# A helical minibinder against a 2Fe-2S ferredoxin-type domain

The binder covers a surface built mostly from loops: a cysteine-rich stretch and a few hydrophobic side chains, flanked by aspartates and a glutamate. This surface belongs to a 2Fe-2S ferredoxin-type domain-containing protein from a Flavobacteriaceae bacterium. Structures and outcomes alike are computed rather than measured, with each verdict resting on a predicted interface.

Target sequence: MNDEAFLKIILDGQENVLTIDSSKTILDWALDNEIDAPYSCQGGACCTCIARLKNGEVEMSENSILSQEEIDEGLILTCISIPKTKNILVDYDDI

Starting binder, 71 residues: SYDRLIRILRILLRILRRMKGPRMRRLIKIILFRFKIIRRYRERGEESEELIRNIELAIRYIIYQIRRANQ

Predicted structure:
């Protein structure tokens, strides 16, 4: 049994709070909850799904796009980001 | 290759700048970020089929959002 985690997504000036776990990516959680999150590829390296991680931690599996400096500034690719902490804030409007 | 994609992105940027709303502003930022990535690869002398494909997919997404906004 995975512990519950909470994901807040800021998109188009709207806030959405979801109960999640570590089984799916941030993007998948958003899409499965009918949030119109941006994406364009299936392979997990699309720049379109970019957002800023403002709270919490994620693990990104295969990153060929973001530089280490961009990652250090909090940028993530939500299509390859797995939640790792109990509270996560992802802001699509701050890129 | 990159030159063609850059021309398409510039056209989309001009269209987006005439449109209003936070979604369109985010699409502008996505295009600007794509230019940064393209510049980075060109400076390293690298050309990637995967990068080209990912830019083409992003272009299709942007066009879809522009058409959606005009409906």
């Amino acid at each position: 049994m995975n512990d519950e985690a909470f994901l807040k997504i800021i998109l188009d000036g709207q806030e959405n709070v979801l109960t999640i776990d570590s089984s799916k990516t941030i993007l998948d959680w958003a899409l499965d909850n009918e949030i119109d999150a941006p994406y364009s590829c299936q392979g997990g390296a699309c720049c379109t799904c970019i957002a800023r991680l403002k709270n919490g931690e994620v693990e990104m599996s295969e990153n060929s796009i973001l530089s280490q400096e961009e990652i250090d500034e909090g940028l993530i690719l939500t299509c390859i980001s797995i939640p790792k902490t109990k509270n996560i804030l992802v802001d699509y409007d701050d890129i | 290759s990159y030159d063609r994609l850059i021309r398409i992105l510039r056209i989309l940027l001009r269209i987006l700048r005439r449109m209003k709303g936070p979604r369109m502003r985010r699409l502008i930022k996505i295009i600007l970020f794509r230019f940064k990535i393209i510049r980075r690869y060109r400076e390293r002398g690298e050309e990637s089929e995967e990068l080209i494909r990912n830019i083409e997919l992003a272009i299709r997404y942007i066009i879809y959002q522009i058409r959606r906004a005009n409906q």

The binder meets the target with its second and third helices. Each trial mutates the best binder so far, the incumbent, and is compared with it. Mutated residues are always the binder's, and the partners they contact are the target's.

## Trial 1

Phenylalanine goes in place of Ile30, which rests on the target's Thr48, and asparagine in place of Gln65, which has no steady partner. By the model's reckoning, the variant is a stronger binder, and it becomes the incumbent. Phe30 still meets Thr48, while packing elsewhere shifts toward the target's Leu11, Asp12 and Gly13. The larger ring may seat the helix better, though neither mutation is tested alone.

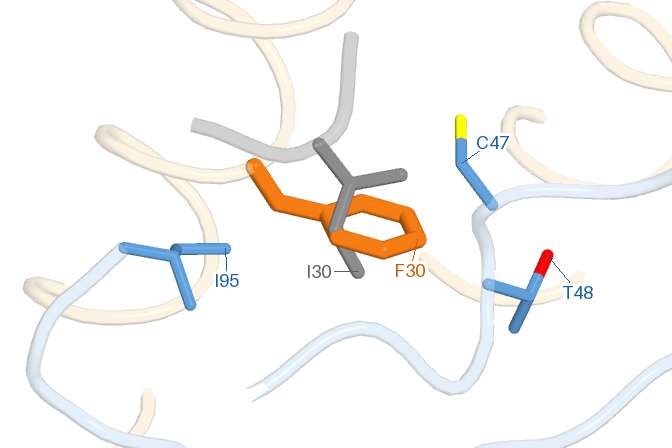
Phenylalanine in place of Ile30 near Cys47, Thr48 and Ile95, with the old side chain gray, the new one orange and target residues blue. Each close-up shows one of several predicted models, with close polar atoms joined by dashes; only those that persist from model to model count as bonds in the text.

## Trial 2

Phenylalanine in place of Arg34 comes with leucine in place of Asn54. The arginine touches Cys47 and hydrogen-bonds to Thr48; the asparagine touches Cys46 and bonds to the Ala45 backbone. The variant is dropped, with far worse predicted binding. No reliable pose emerges, perhaps in part because leucine cannot make that backbone bond.

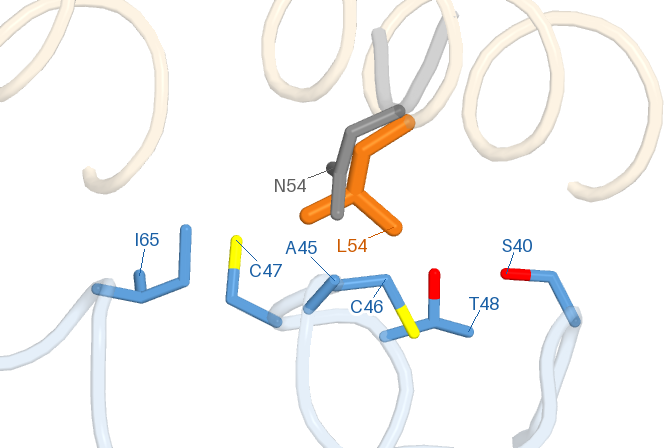
Leucine in place of Asn54, laid onto the earlier pose near target Ala45, Cys46 and Cys47.

## Trial 3

Here we have tyrosine in place of Phe33, methionine in place of Leu57 and aspartate in place of Ala58. Phe33 lies against the target's Ile50, Leu66, Glu70 and Leu75, Leu57 touches Ser40, and Ala58 has no steady partner. The combination is a large predicted loss. The model cannot place the binder confidently, leaving the cause open.

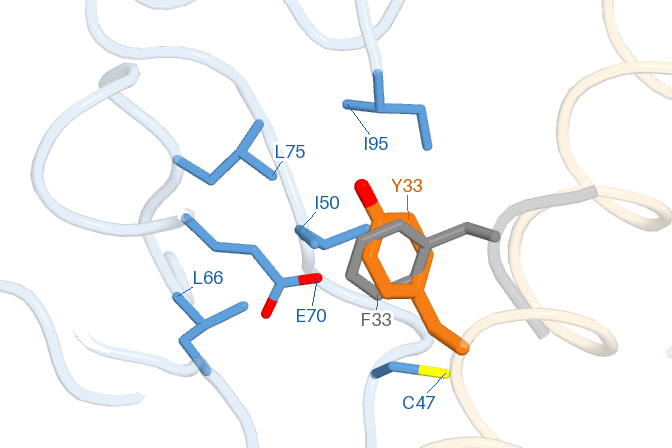
Tyrosine in place of Phe33 near target Ile50, Leu66, Glu70 and Leu75.

## Trial 4

This variant has lysine in place of Arg26, which forms salt bridges with Asp12 and Asp93, and valines in place of Ile37 and Tyr61, which touch Cys47 and Pro38 respectively. According to the prediction, it binds far worse than the incumbent. Its pose is uncertain. Lysine keeps the charge but may bridge two carboxylates poorly, and both valines remove bulk.

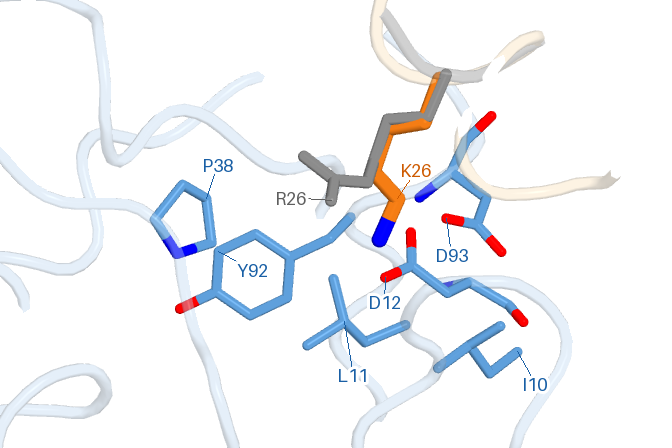
Lysine in place of Arg26, laid onto the earlier pose near target Asp12, Tyr92 and Asp93.

## Trial 5

Arginine goes in place of Lys29, which bonds to the Asp93 backbone, methionine in place of Phe30 on Thr48, and histidine in place of Phe33 on the patch around Ile50. The model reckons this a weaker binder. Arg29 pairs with Asp94 and Met30 keeps Thr48. His33 bonds to Glu70 but loses Leu66 and Leu75, so the smaller, more polar ring may cover too little.

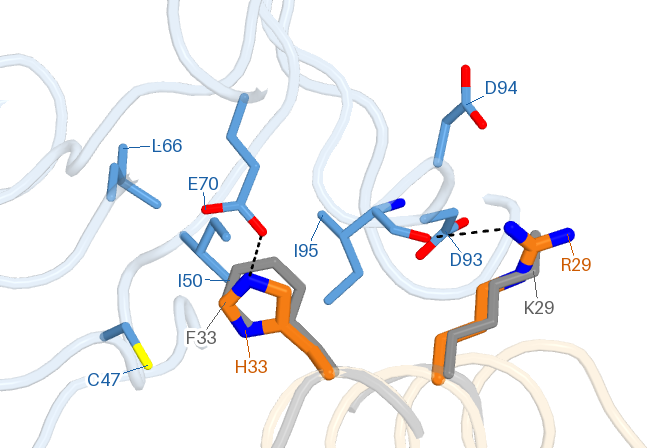
Histidine in place of Phe33 and arginine in place of Lys29, near target Ile50, Glu70 and Asp94.

## Trial 6

Next come leucine in place of Phe30, over Thr48, and serine in place of Phe33, over Ile50 and its neighbors. This one is dropped, as it is predicted to bind far worse. No convincing complex forms; serine probably leaves the hydrophobic patch bare.

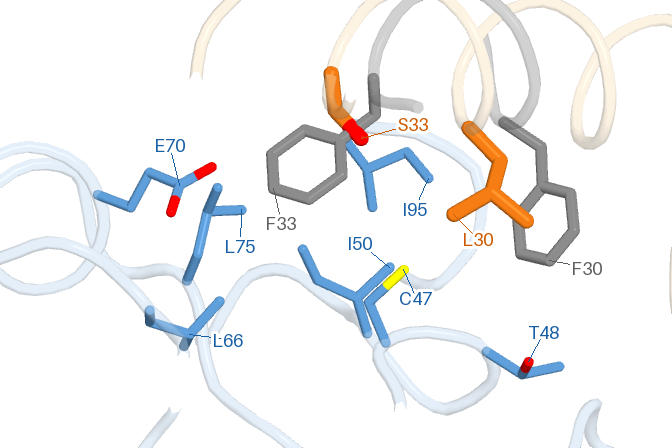
Serine in place of Phe33 and leucine in place of Phe30, near target Thr48, Ile50 and Leu66.

## Trial 7

Threonine in place of Lys36, a salt-bridge partner of Glu70, accompanies phenylalanine in place of Glu50, which grazes Ala45. The pair is a loss for predicted binding. Phe50 settles on Ala45, but Thr36 hardly reaches Glu70, and the added packing apparently fails to repay the lost charge pair.

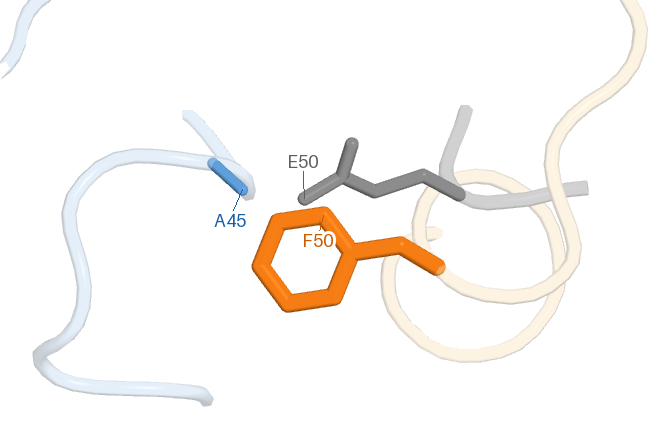
Phenylalanine in place of Glu50 beside target Ala45.

## Trial 8

We put methionine in place of Pro22, glutamine in place of Arg23 and isoleucine in place of Phe33. Pro22 touches Asp12 and Gly13, Arg23 pairs with Asp12, and Phe33 covers the Ile50 patch. The prediction has this variant binding far worse. It finds no dependable pose, and either the missing charge or the missing ring could be responsible.

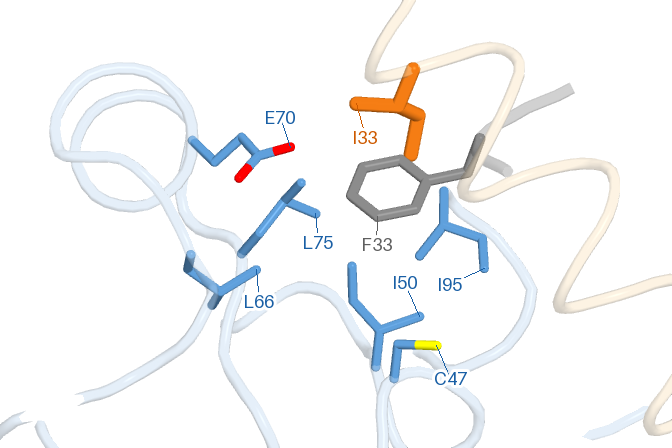
Isoleucine in place of Phe33 near target Ile50, Leu66 and Leu75.

## Trial 9

Tyrosine in place of Phe33, on the Ile50 patch, and aspartate in place of the unengaged Ala58 return, now with leucine in place of Arg34, which contacts Cys47 and Thr48. By the model's reckoning, this is a far stronger binder, and all three mutations carry forward.

Tyr33 lies against Cys47 and Ile50 and hydrogen-bonds to Glu70, suiting a greasy patch with an acidic rim. Asp58 bonds to the backbone and side chain of Thr48, Leu34 only brushes Cys47, and Phe30 gains Cys47 and Ile50. Trial 3 shared two of these mutations, so context matters: removing Arg34 may free Thr48 for the aspartate, or Met57 may have spoiled that variant.

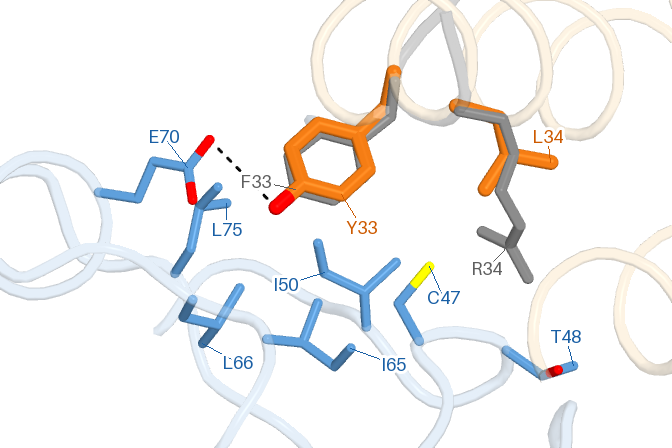
Tyrosine in place of Phe33 and leucine in place of Arg34, near target Cys47, Thr48, Ile50 and Glu70.

## Trial 10

Threonine goes in place of Pro22, on Asp12 and Gly13, and lysine in place of Arg23, which bridges Asp12 and Asp36. The variant is dropped for weaker predicted binding. Thr22 loses Gly13, and Lys23 keeps only the Asp36 salt bridge, suggesting that arginine's broad guanidinium is better at spanning both acids.

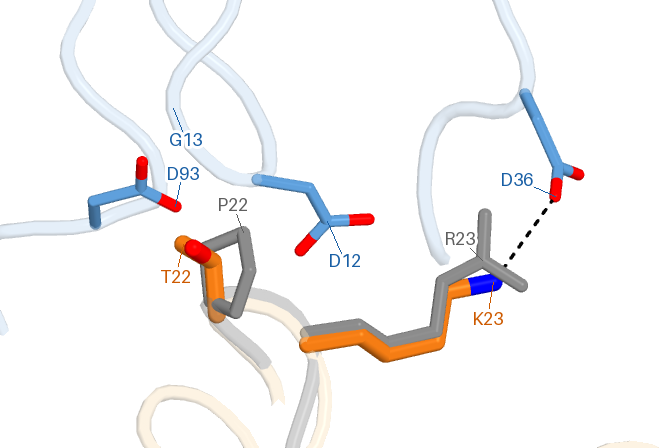
Lysine in place of Arg23 and threonine in place of Pro22, near target Asp12, Gly13 and Asp36.

## Trial 11

Alanine in place of Pro22, on Asp12 and Gly13, joins aspartate in place of Glu47, a loop residue without steady contacts. The pair is predicted to be about neutral, and the incumbent stays. Ala22 also loses Gly13, so that contact seems dispensable, which points to Lys23 in trial 10.

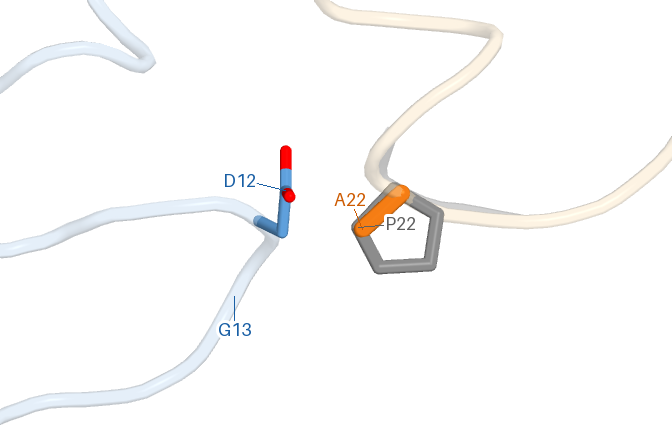
Alanine in place of Pro22 beside target Asp12 and Gly13.

## Trial 12

Alanine in place of Pro22 recurs with leucine in place of Phe30, which now touches the target's Cys47, Thr48, Ile50 and Ile95. According to the prediction, binding is about the same, so neither is kept. Leu30 retains only Cys47, while the binder's Arg26 trades its salt bridges for backbone bonds to Thr48 and Ile50, possibly compensating.

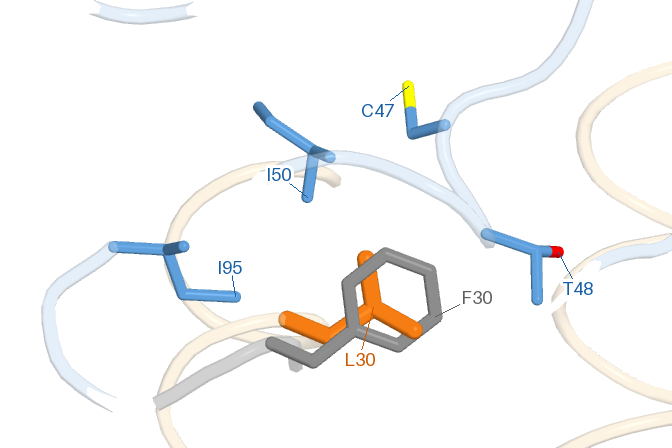
Leucine in place of Phe30 near target Cys47, Thr48, Ile50 and Ile95.

## Trial 13

Glycine goes in place of Arg26, which bridges Asp12 and Asp93 and leans on Leu11 and Tyr92, and methionine in place of Leu51, which skims the target's Ile65. The model reckons this a far weaker binder. No pose is trustworthy, plausibly because glycine erases all those side-chain contacts and loosens the helix.

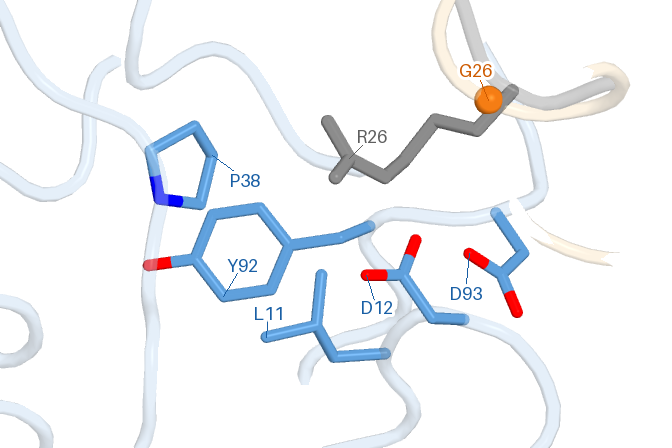
Glycine in place of Arg26, laid onto the earlier pose near target Leu11, Asp12, Tyr92 and Asp93.

## Trial 14

Alanine in place of Arg26, between Asp12 and Asp93, comes with glutamate in place of Lys29, on the Asp93 backbone. The variant is dropped, with far poorer predicted binding and no settled pose. Alanine suits a helix, so the likelier trouble is removing two positive charges and adding a negative one opposite an acidic surface.

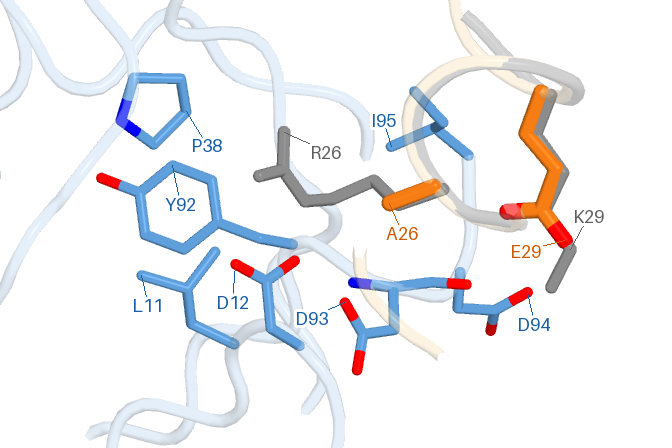
Alanine in place of Arg26 and glutamate in place of Lys29, laid onto the earlier pose near target Asp12, Asp93 and Asp94.

## Trial 15

This trial puts alanine in place of Arg40, which pairs with Glu70, and proline in place of Asp58, which bonds to Thr48. The change is roughly neutral for predicted binding and is not adopted. Ala40 has no steady partner and Pro58 only skirts the cysteine loop, while the binder's Leu57 gains Cys46. Neither lost interaction appears essential.

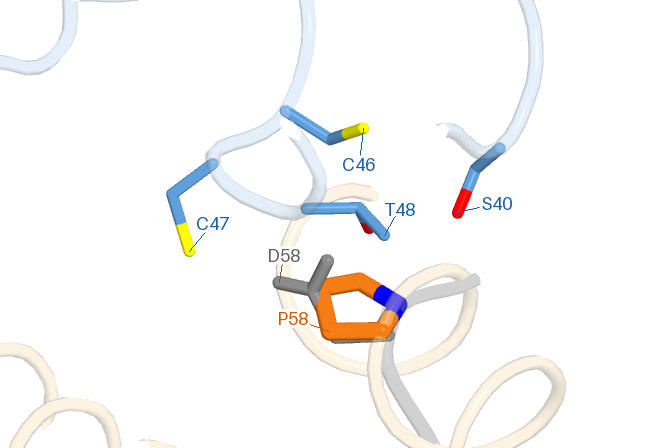
Proline in place of Asp58 near target Ser40, Cys46, Cys47 and Thr48.

## Trial 16

Methionine goes in place of Arg23, between Asp12 and Asp36, and leucine in place of Phe30, over Cys47 and its neighbors. According to the prediction, the variant binds far worse. Leu30 keeps Cys47 and Thr48; Met23 touches Asp12 but forms no salt bridge. Since trial 12 tolerated Leu30, the lost charge is the likelier cause.

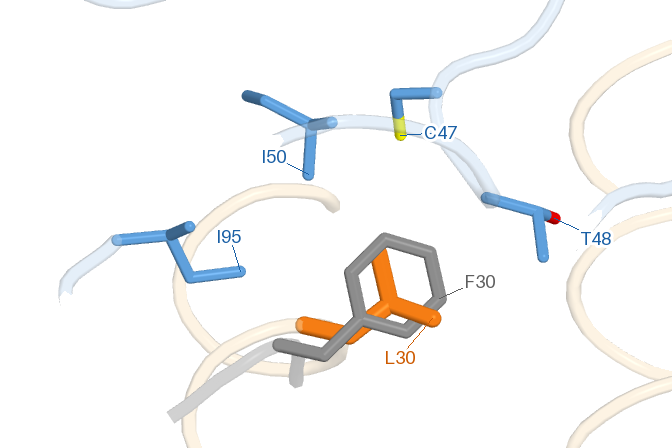
Leucine in place of Phe30 beside target Cys47, Thr48, Ile50 and Ile95.

## Trial 17

Tyrosine in place of Arg40, Glu70's partner, accompanies phenylalanine in place of Asn54, which bonds to the Ala45 backbone. By the model's reckoning, this binder is weaker. Tyr40 makes no lasting contact, and Phe54 meets the target's Cys46, Cys47 and Ile65. Trial 15 managed without Arg40, so suspicion falls on the missing backbone bond.

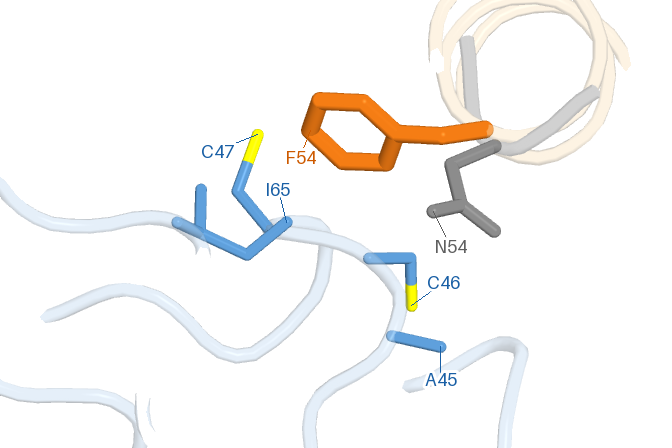
Phenylalanine in place of Asn54 near target Ala45, Cys46, Cys47 and Ile65.

## Trial 18

Tryptophan goes in place of Phe30, over Cys47 and its neighbors, and alanine in place of Asn54, on Ala45 and Cys46. The variant is dropped, as predicted binding falls sharply. Trp30 bonds to the Cys47 backbone but loses the target's Ile50, and Ala54 disengages. The binder's Asp58 also loses its Thr48 backbone bond, and Arg68 its salt bridge to Asp36. An oversized ring, the absent asparagine or both may unseat the third helix.

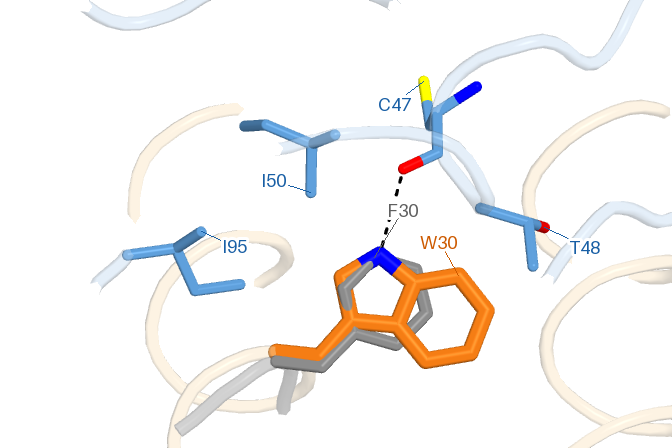
Tryptophan in place of Phe30 near target Cys47, Thr48, Ile50 and Ile95.

## Trial 19

Alanine goes in place of Ile31 and glutamate in place of Arg42, neither of which has a steady target contact. The pair is a gain for predicted binding and is kept. Both positions remain unengaged, although the binder's Asp58 now touches Cys47 and bonds to its backbone. The effect seems indirect, and the contacts do not explain how it arises.

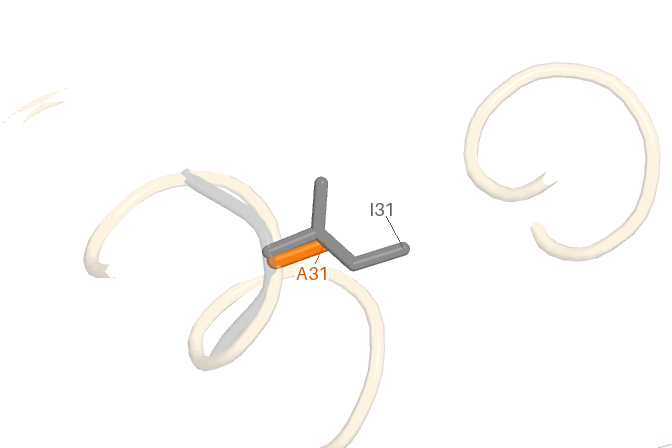
Alanine in place of Ile31, with no target residue close enough to draw.

## What the target wants

The best design combines the mutations of trials 1, 9 and 19. It is predicted to bind far better than the start, with a confidently modelled interface.

Final binder: SYDRLIRILRILLRILRRMKGPRMRRLIKFALYLFKIIRRYEERGEESEELIRNIELDIRYIIYNIRRANQ

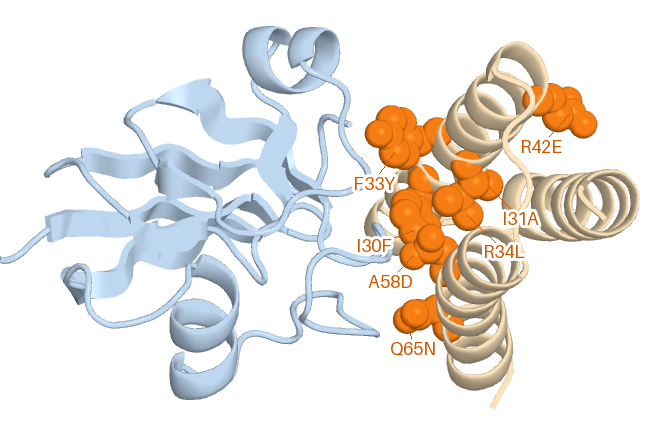
The final complex, target pale blue and binder pale orange, with side chains that differ from the start as orange spheres.

Because mutations always came in groups, the preferences are inferences. The predictions favor arginines at binder positions 23 and 26, facing the target's Asp12, Asp36 and Asp93. Every variant replacing either fared worse, even with lysine. They also favor keeping Lys36 opposite Glu70.

In the center, the target seems to want a medium-to-large hydrophobic residue at binder position 30, phenylalanine or leucine, and an aromatic ring at 33. Tyrosine there covers Ile50 and bonds to Glu70, and did best alongside Leu34 and Asp58. On the binder's third helix, the predictions favor Asn54 as a polar partner for the Ala45 backbone, with Tyr61 retained against Pro38 and Thr48. Binder positions 22, 40 and 58 allow some latitude.

The changes to avoid, by these predictions, are stripping positive charge from opposite the aspartates, shrinking the ring at 33, and trading the hydrogen bond at 54 for a nonpolar side chain.